Side-chain swaps in a minibinder against a Ciona intestinalis DALR domain protein

The target, a DALR anticodon binding domain-containing protein from Ciona intestinalis: MYNYSRLATLLQKYEAEVENGKYPKLPRITEIDFTLLDENEEHTIVDYLWKFDDILDDFYACFDENSQLISSNFKPHLVVAYLRQFCKVLSSFYSRYHVLGRNLSHLLPIMHVRIYLIKAVKIVLLKLFKILNIEPLEQM

The starting binder, 79 residues long: PSRAELLERLLRRLARRRRRGRRILLNQHRAAAVAAGRPDLLGDEEAFERWMDRNPDFVSVFLDDEEDELVDIVVAAQR

Predicted starting complex, target first:
């Protein structure tokens, strides 16, 4: 909850600054230099984003398409453990790095790649909350 | 594996999950209609579609178009 609302608020602020002209529009993903994600916390976040695909497949494997019931094989504690560890890394990243900075040409590339990273994290967190039946709060 | 191979793999998994998720959501709505005393809806495709529109579900994680963006970002961020 806390990490999701923090990221949602950050993205809303970024979008507002683009709309009022403080920041340029976000470049298309093909224009982004992802090698700029050089911090240990950023690499760990990418690793978690990659692992999420397996989390989804394991979750889907627990649904019986014909009975509309989740199988007794569903292990929500593993999803909670993944979420807790992911949130620890996110808190460390957020405390150490400023994502939104000044509109300076040498600072924009790292800001833009971090915005894409945060967009991906927000998608994952929302899906995890839906899997765990937790409604996110977007106005915190 | 190359970035193109990673992208193709993730897109195939995404497509498979989308097909499965649509079946799960459809079956969930069928069960909900029966539980609401409306088994008649299962024989009337148009009425059932209107029922589903009025009763969205939370398992929409399987049909979220944002997963394409997630796949693009994850593949682009891989070393």
């Amino acid at each position: 909850m806390y990490n999701y609302s923090r990221l949602a608020t950050l993205l809303q602020k970024y979008e507002a600054e683009v709309e009022n002209g403080k920041y340029p529009k976000l470049p298309r993903i093909t224009e982004i230099d992802f090698t700029l994600l050089d911090e240990n916390e950023e690499h760990t976040i990418v690793d978690y984003l990659w692992k999420f695909d397996d989390i989804l497949d394991d979750f889907y494997a627990c649904f019986d398409e014909n009975s509309q019931l989740i199988s007794s094989n569903f292990k929500p504690h593993l999803v909670v453990a993944y979420l807790r560890q992911f949130c620890k890394v996110l808190s460390s990243f957020y405390s150490r790095y400023h994502v939104l900075g000044r509109n300076l040409s040498h600072l924009l590339p790292i800001m833009h790649v971090r915005i894409y990273l945060i967009k991906a994290v927000k998608i994952v967190l929302l899906k995890l909350f839906k899997i765990l039946n937790i409604e996110p709060l977007e106005q915190m | 594996p190359s970035r193109a191979e990673l992208l193709e793999r993730l897109l195939r998994r995404l497509a498979r999950r989308r097909r499965r998720g649509r079946r799960i959501l459809l079956n969930q709505h069928r069960a909900a209609a029966v539980a609401a005393g409306r088994p008649d809806l299962l024989g009337d495709e148009e009425a059932f579609e209107r029922w589903m529109d009025r009763n969205p579900d939370f398992v929409s994680v399987f049909l979220d178009d944002e997963e394409d963006e997630l796949v693009d970002i994850v593949v682009a961020a891989q070393r």

The site is mostly helical. The binder's first helix runs along an acidic stretch of the target, Asp53, Asp54, Asp57 and Glu65, interspersed with Trp50 and Tyr60. Its fourth helix covers a hydrophobic surface that includes target Phe34, Leu49, Phe52 and Ala120, bordered by Lys119 and Lys127. All structures and binding outcomes here are computational predictions, not assay results.

Each variant is built on and compared with the template, the best design so far. Swapped residues are always the binder's, and the partners they touch are the target's.

R20L/E66I replaces Arg20, which pairs with Glu65 and hydrogen-bonds to the backbone of Tyr60 and Phe63, and Glu66, which rests on Ile123. The binder is now predicted to bind less readily. Both new side chains still pack, but leucine cannot supply arginine's polar bonds, a likely cost.

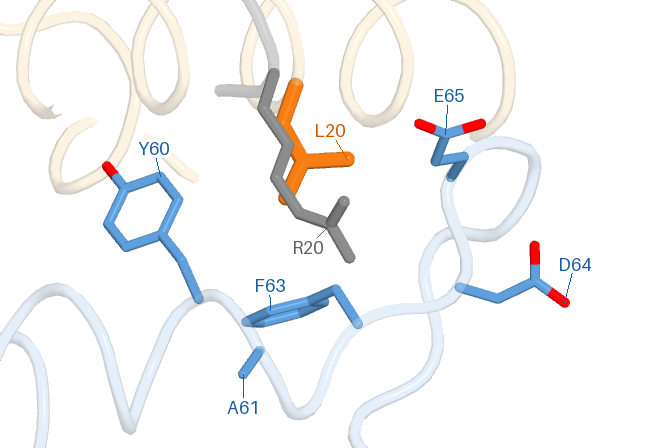
R20L beside target Tyr60, Phe63 and Glu65, with the old side chain gray, the new one orange and target residues blue. Dashes in these pictures mark polar contacts in a single prediction; a bond that most other predictions lack is treated as absent in the text.

L10M/R17M changes Leu10, which lies against Trp50 and Asp53, and Arg17, which forms salt bridges with Asp53 and Asp57 while touching Leu56 and Tyr60. For predicted binding, the pair is strongly detrimental. No reliable complex emerges, perhaps because methionine offers arginine's reach without its charge.

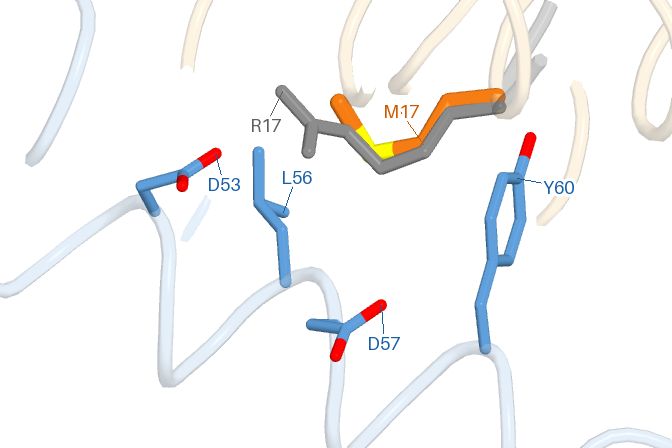
R17M near target Asp53, Leu56, Asp57 and Tyr60.

R17V/R23H removes Arg17 from its aspartates and Arg23 from its salt bridge with Glu65. Modelled binding worsens sharply. The binder finds no dependable placement, plausibly because it sheds positive charge along an acidic surface.

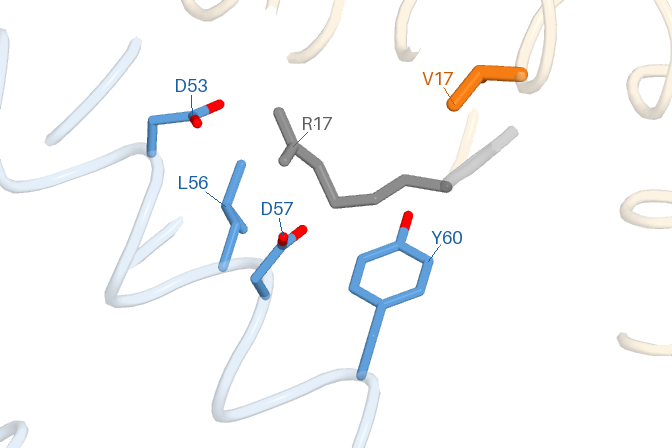
R17V, laid onto the template's pose, near target Asp53, Leu56, Asp57 and Tyr60.

The binder is changed by R13Y/E69D, where Arg13 pairs with Asp53, Asp54 and Asp57, and Glu69 with Lys119. What follows is a large predicted impairment, with the pose left uncertain. Tyrosine cannot balance the acidic cluster, and the shorter aspartate may struggle to reach the lysine.

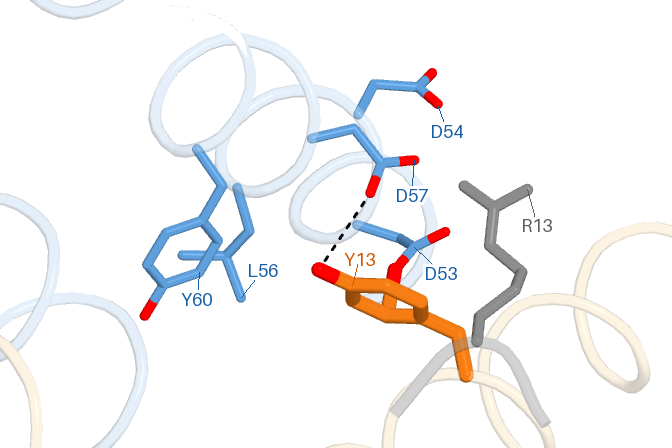
R13Y near target Asp53, Asp54 and Asp57.

R23M/I73T alters Arg23, the partner of Glu65, and Ile73, which nestles among Ile29, Phe34, Tyr116 and Ala120. This variant is expected to bind far less readily and has no trustworthy pose. A smaller, polar threonine probably suits that hydrophobic pocket poorly, though the missing charge may also matter.

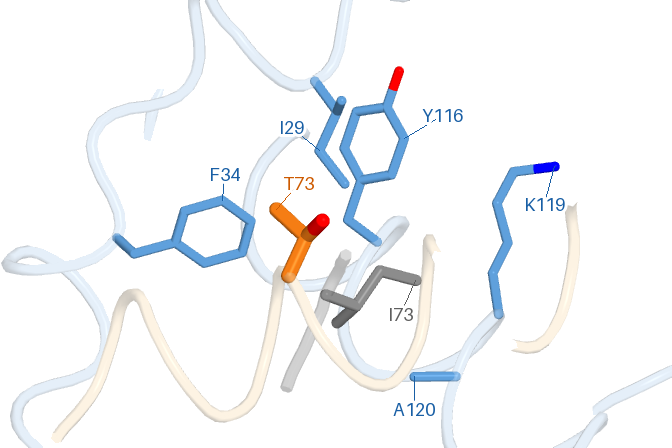
I73T among target Ile29, Phe34, Tyr116 and Ala120.

R17F/A76M swaps the aspartate-bound Arg17 and Ala76, which touches Phe34. The computed effect on binding is detrimental. Phe17 still lies against Leu56, Asp57 and Tyr60, and Met76 against Phe34, but the salt bridges at position 17 vanish and binder Arg20 releases Glu65. Ring packing seems to preserve the pose without replacing the charge.

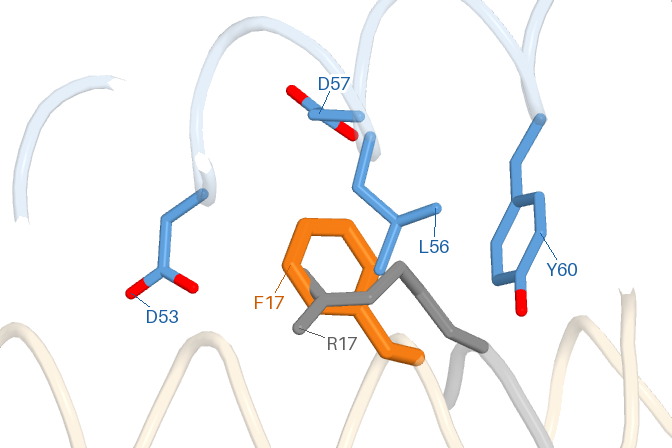
R17F near target Asp53, Leu56, Asp57 and Tyr60.

D64Q/E66L replaces Asp64, paired with Lys127, and Glu66, beside Ile123. Predicted binding falls steeply, and no convincing complex forms. Neutralizing these acids may weaken attraction to the target's lysine-bearing helix.

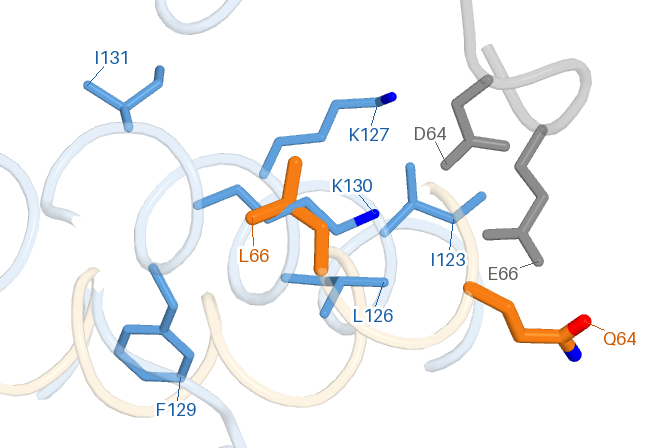
D64Q/E66L, laid onto the template's pose, near target Ile123, Lys127 and Lys130.

L10F/R17H puts rings in place of Leu10, next to Trp50, and Arg17, next to Asp53 and Asp57. The modelled result is an impairment. The pose shifts, with Phe10 reaching Leu49, Trp50, Phe52 and Val124, and His17 hydrogen-bonding to Asp53. These contacts apparently do not repay the lost salt bridges at position 17 and binder Arg20's lost bonds to the target backbone.

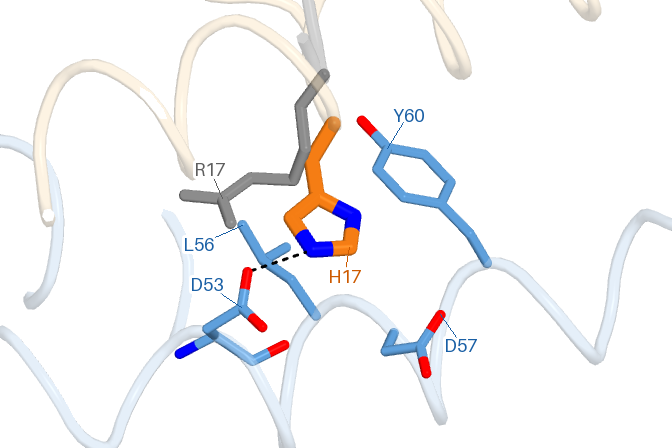
R17H, with the old binder laid onto the new pose, near target Asp53, Leu56, Asp57 and Tyr60.

R17A/A77I exchanges the salt-bridging Arg17 and Ala77, which sits against Phe34 and Val46. The binder is predicted to bind much less readily, without a settled pose. Alanine gives up both charge and packing at 17, while isoleucine may crowd position 77.

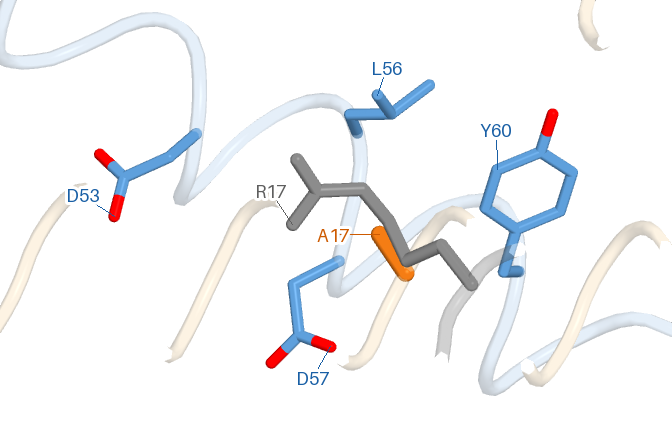
R17A near target Asp53, Leu56, Asp57 and Tyr60.

L10E/A31R introduces charges at Leu10, against Trp50 and Asp53, and Ala31, which only grazes Gln68. For expected binding, this is highly detrimental. The placement becomes unreliable, and repulsion between Glu10 and Asp53 is a plausible cause.

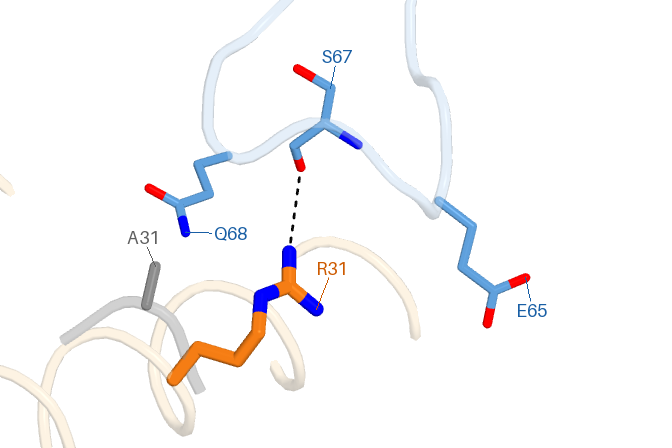
A31R near target Glu65, Ser67 and Gln68.

L10Q/D40E changes that same Leu10 and the loop residue Asp40, which has no lasting target contact. Predicted binding improves, and this variant becomes the template. Gln10 keeps the contact with Trp50 and adds a hydrogen bond to Asp53, suiting a spot that is part aromatic and part acidic. Glu40 stays clear of the target, so glutamine is the likelier contributor, although the swaps are not separated.

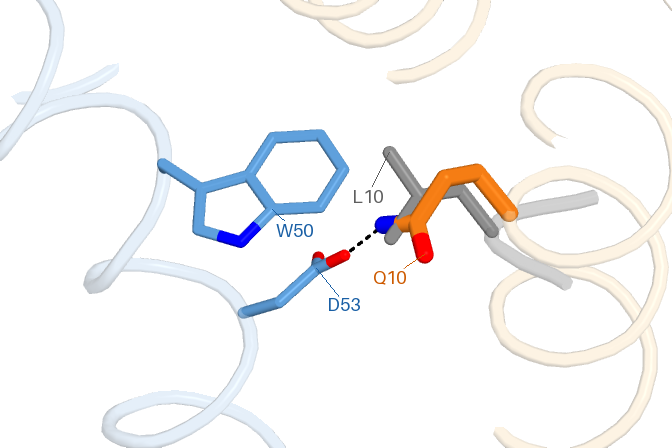
L10Q beside target Trp50 and Asp53.

F58I/Q78R replaces Phe58, which makes no persistent target contact, and Gln78, which leans on Trp50. A large computed enhancement follows, and both swaps join the template. Ile58 just brushes Ile134, and Arg78 stays on Trp50. Nearby, binder Ser60 and Phe62 gain backbone hydrogen bonds with target Lys127 and Tyr60, respectively, and binder Arg79 pairs with target Asp38. The gain may come from these neighbors settling into place, and neither swap can be credited alone.

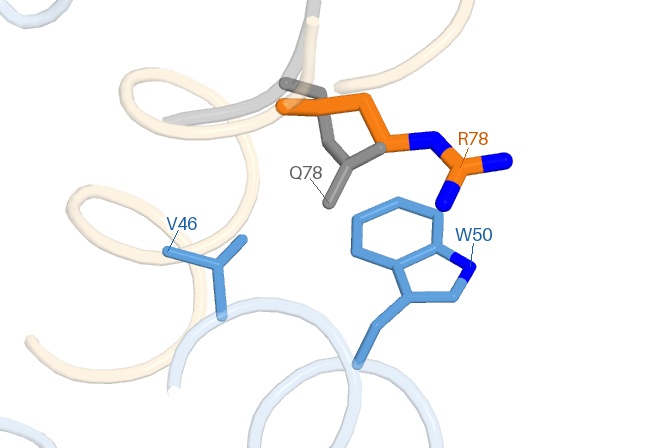
Q78R beside target Val46 and Trp50.

V61P/I73M alters Val61, which touches Phe59, Lys130 and Ile134 and bonds through its backbone to Lys127, and Ile73 in its hydrophobic pocket. The binder is expected to bind far less readily, and its pose is unresolved. Proline may distort the third helix, and methionine may fit the pocket less well than branched isoleucine.

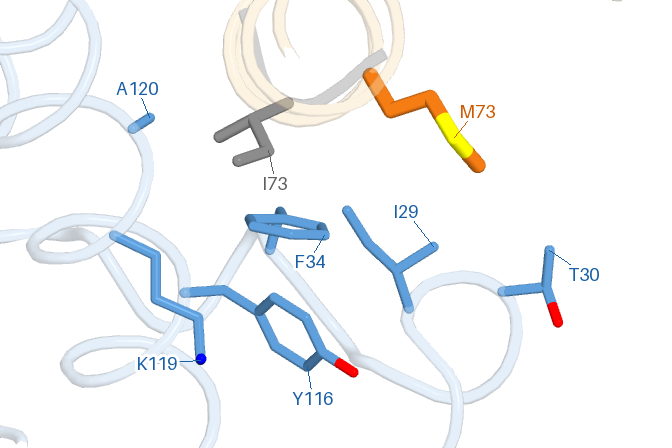
I73M among target Ile29, Phe34, Tyr116 and Ala120.

E66D/R78Y changes Glu66, on Ile123, and Arg78, on Trp50. For modelled binding, the pair is strongly detrimental. The new residues keep those partners, but binder Arg79 loses target Asp38 and His43. A disturbed binder tail may contribute, though the contacts hardly explain so large a drop.

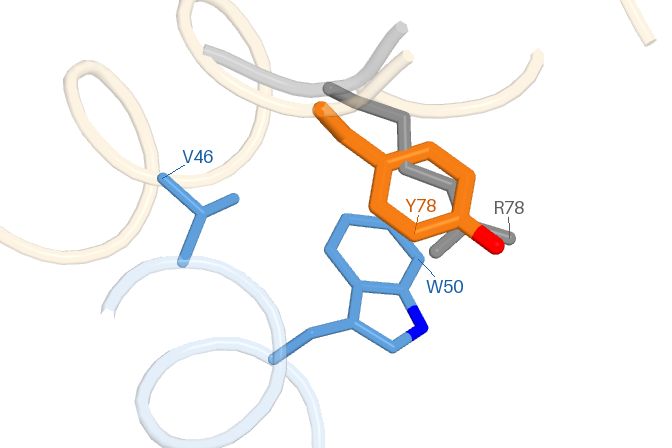
R78Y beside target Val46 and Trp50.

Q28F/V74I enlarges Gln28, which skims Phe63, and Val74, which sits on Leu49 and Trp50. Predicted binding holds about level, and the template is unchanged. Phe28 meets Phe63 and Gln68, while Ile74 keeps valine's partners and adds a backbone hydrogen bond to Trp50. Losing the salt bridge between binder Arg79 and target Asp38 may offset these additions.

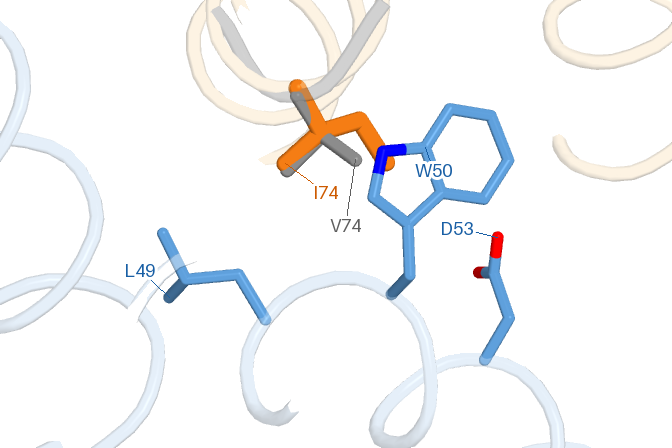
V74I near target Leu49, Trp50 and Asp53.

F62V/I73D replaces Phe62, set among the rings of Phe59, Tyr60 and Phe63, and the pocket residue Ile73. Severe impairment is predicted, with no credible pose. Valine probably underfills the aromatic cluster, and burying an aspartate among hydrophobic residues is generally costly.

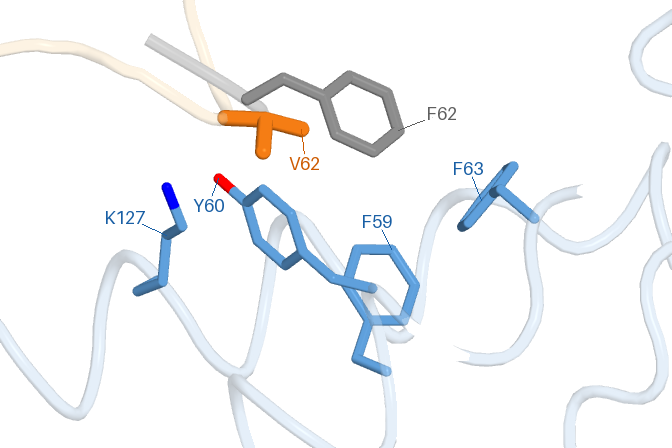
F62V, laid onto the template's pose, near target Phe59, Tyr60 and Phe63.

R17K/F62H swaps Arg17, paired with Asp53 and Asp57, and Phe62, in the aromatic cluster. The variant is modelled to bind much less readily and lacks a reliable placement. Lysine keeps the charge but not arginine's broad hydrogen-bonding head, and histidine is more polar than phenylalanine, so either could be responsible.

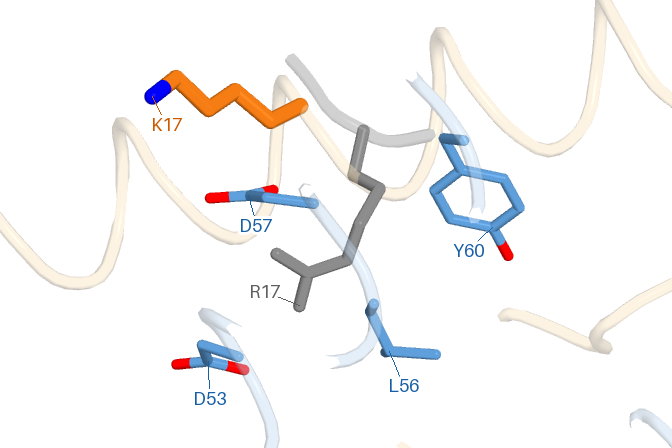
R17K near target Asp53, Leu56, Asp57 and Tyr60.

G21V/V74W adds bulk at Gly21, in slight contact with Tyr60, and Val74, on Leu49 and Trp50. The expected effect on binding is very detrimental. Both new residues pack against those partners, but binder Leu6 and Gln10 lose Trp50. The large indole may be pushing the first helix away, although Val21 could also act as a wedge.

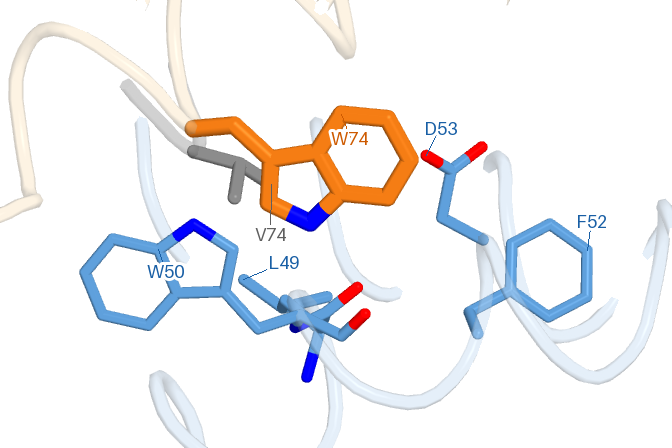
V74W near target Leu49, Trp50, Phe52 and Asp53.

Q10E/E66P changes Gln10, which touches Trp50 and hydrogen-bonds to Asp53, and Glu66, on Ile123. Computed binding worsens greatly, and no dependable complex remains. Glutamate likely trades the hydrogen bond for repulsion, while proline may disturb the start of the fourth helix.

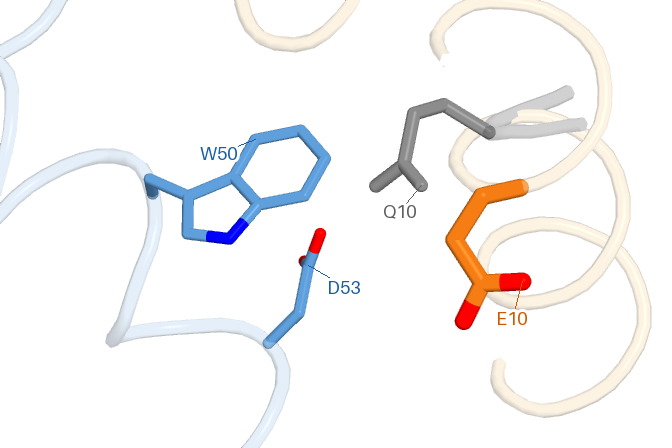
Q10E beside target Trp50 and Asp53.

The best design overall carries L10Q/D40E/F58I/Q78R. It is predicted to bind far better than the starting binder, with a confidently modelled interface.

Its sequence: PSRAELLERQLRRLARRRRRGRRILLNQHRAAAVAAGRPELLGDEEAFERWMDRNPDIVSVFLDDEEDELVDIVVAARR

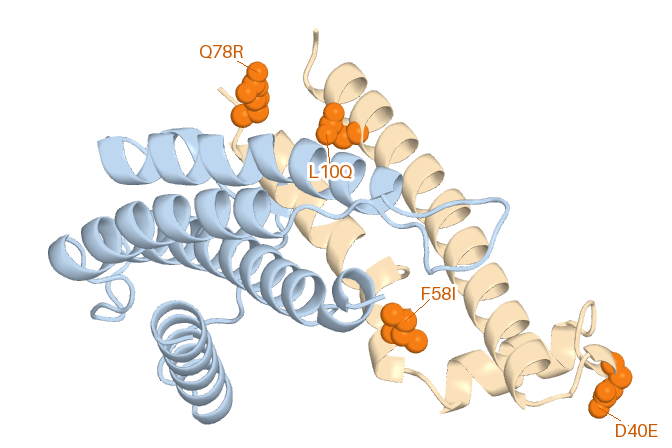
The whole final complex, with the target pale blue, the binder pale orange and the side chains that differ from the start as orange spheres.

Because every variant pairs two swaps, preferences at single positions remain inferences. Along the target's acidic stretch, the predictions favor arginine at binder positions 13, 17 and 20. Every variant replacing Arg17 fares worse, even the one with lysine. At binder position 10, between target Trp50 and Asp53, they favor a neutral hydrogen-bonding glutamine and disfavor glutamate.

On the hydrophobic surfaces, the predictions favor fit over bulk: binder Phe62 in the aromatic cluster, Ile73 in the pocket by target Phe34, and valine or isoleucine at 74, rather than tryptophan. Binder Val61, Leu70 and Ala77 complete this packing, though Leu70 is never varied. Near the target's lysine-bearing helix, they favor keeping binder Asp64, Glu66 and Glu69, and the best design combines Ile58 with an Arg78 resting on target Trp50. The changes to avoid are those that strip charge from salt bridges, put polar groups in the hydrophobic pocket or place proline in the contacting helices.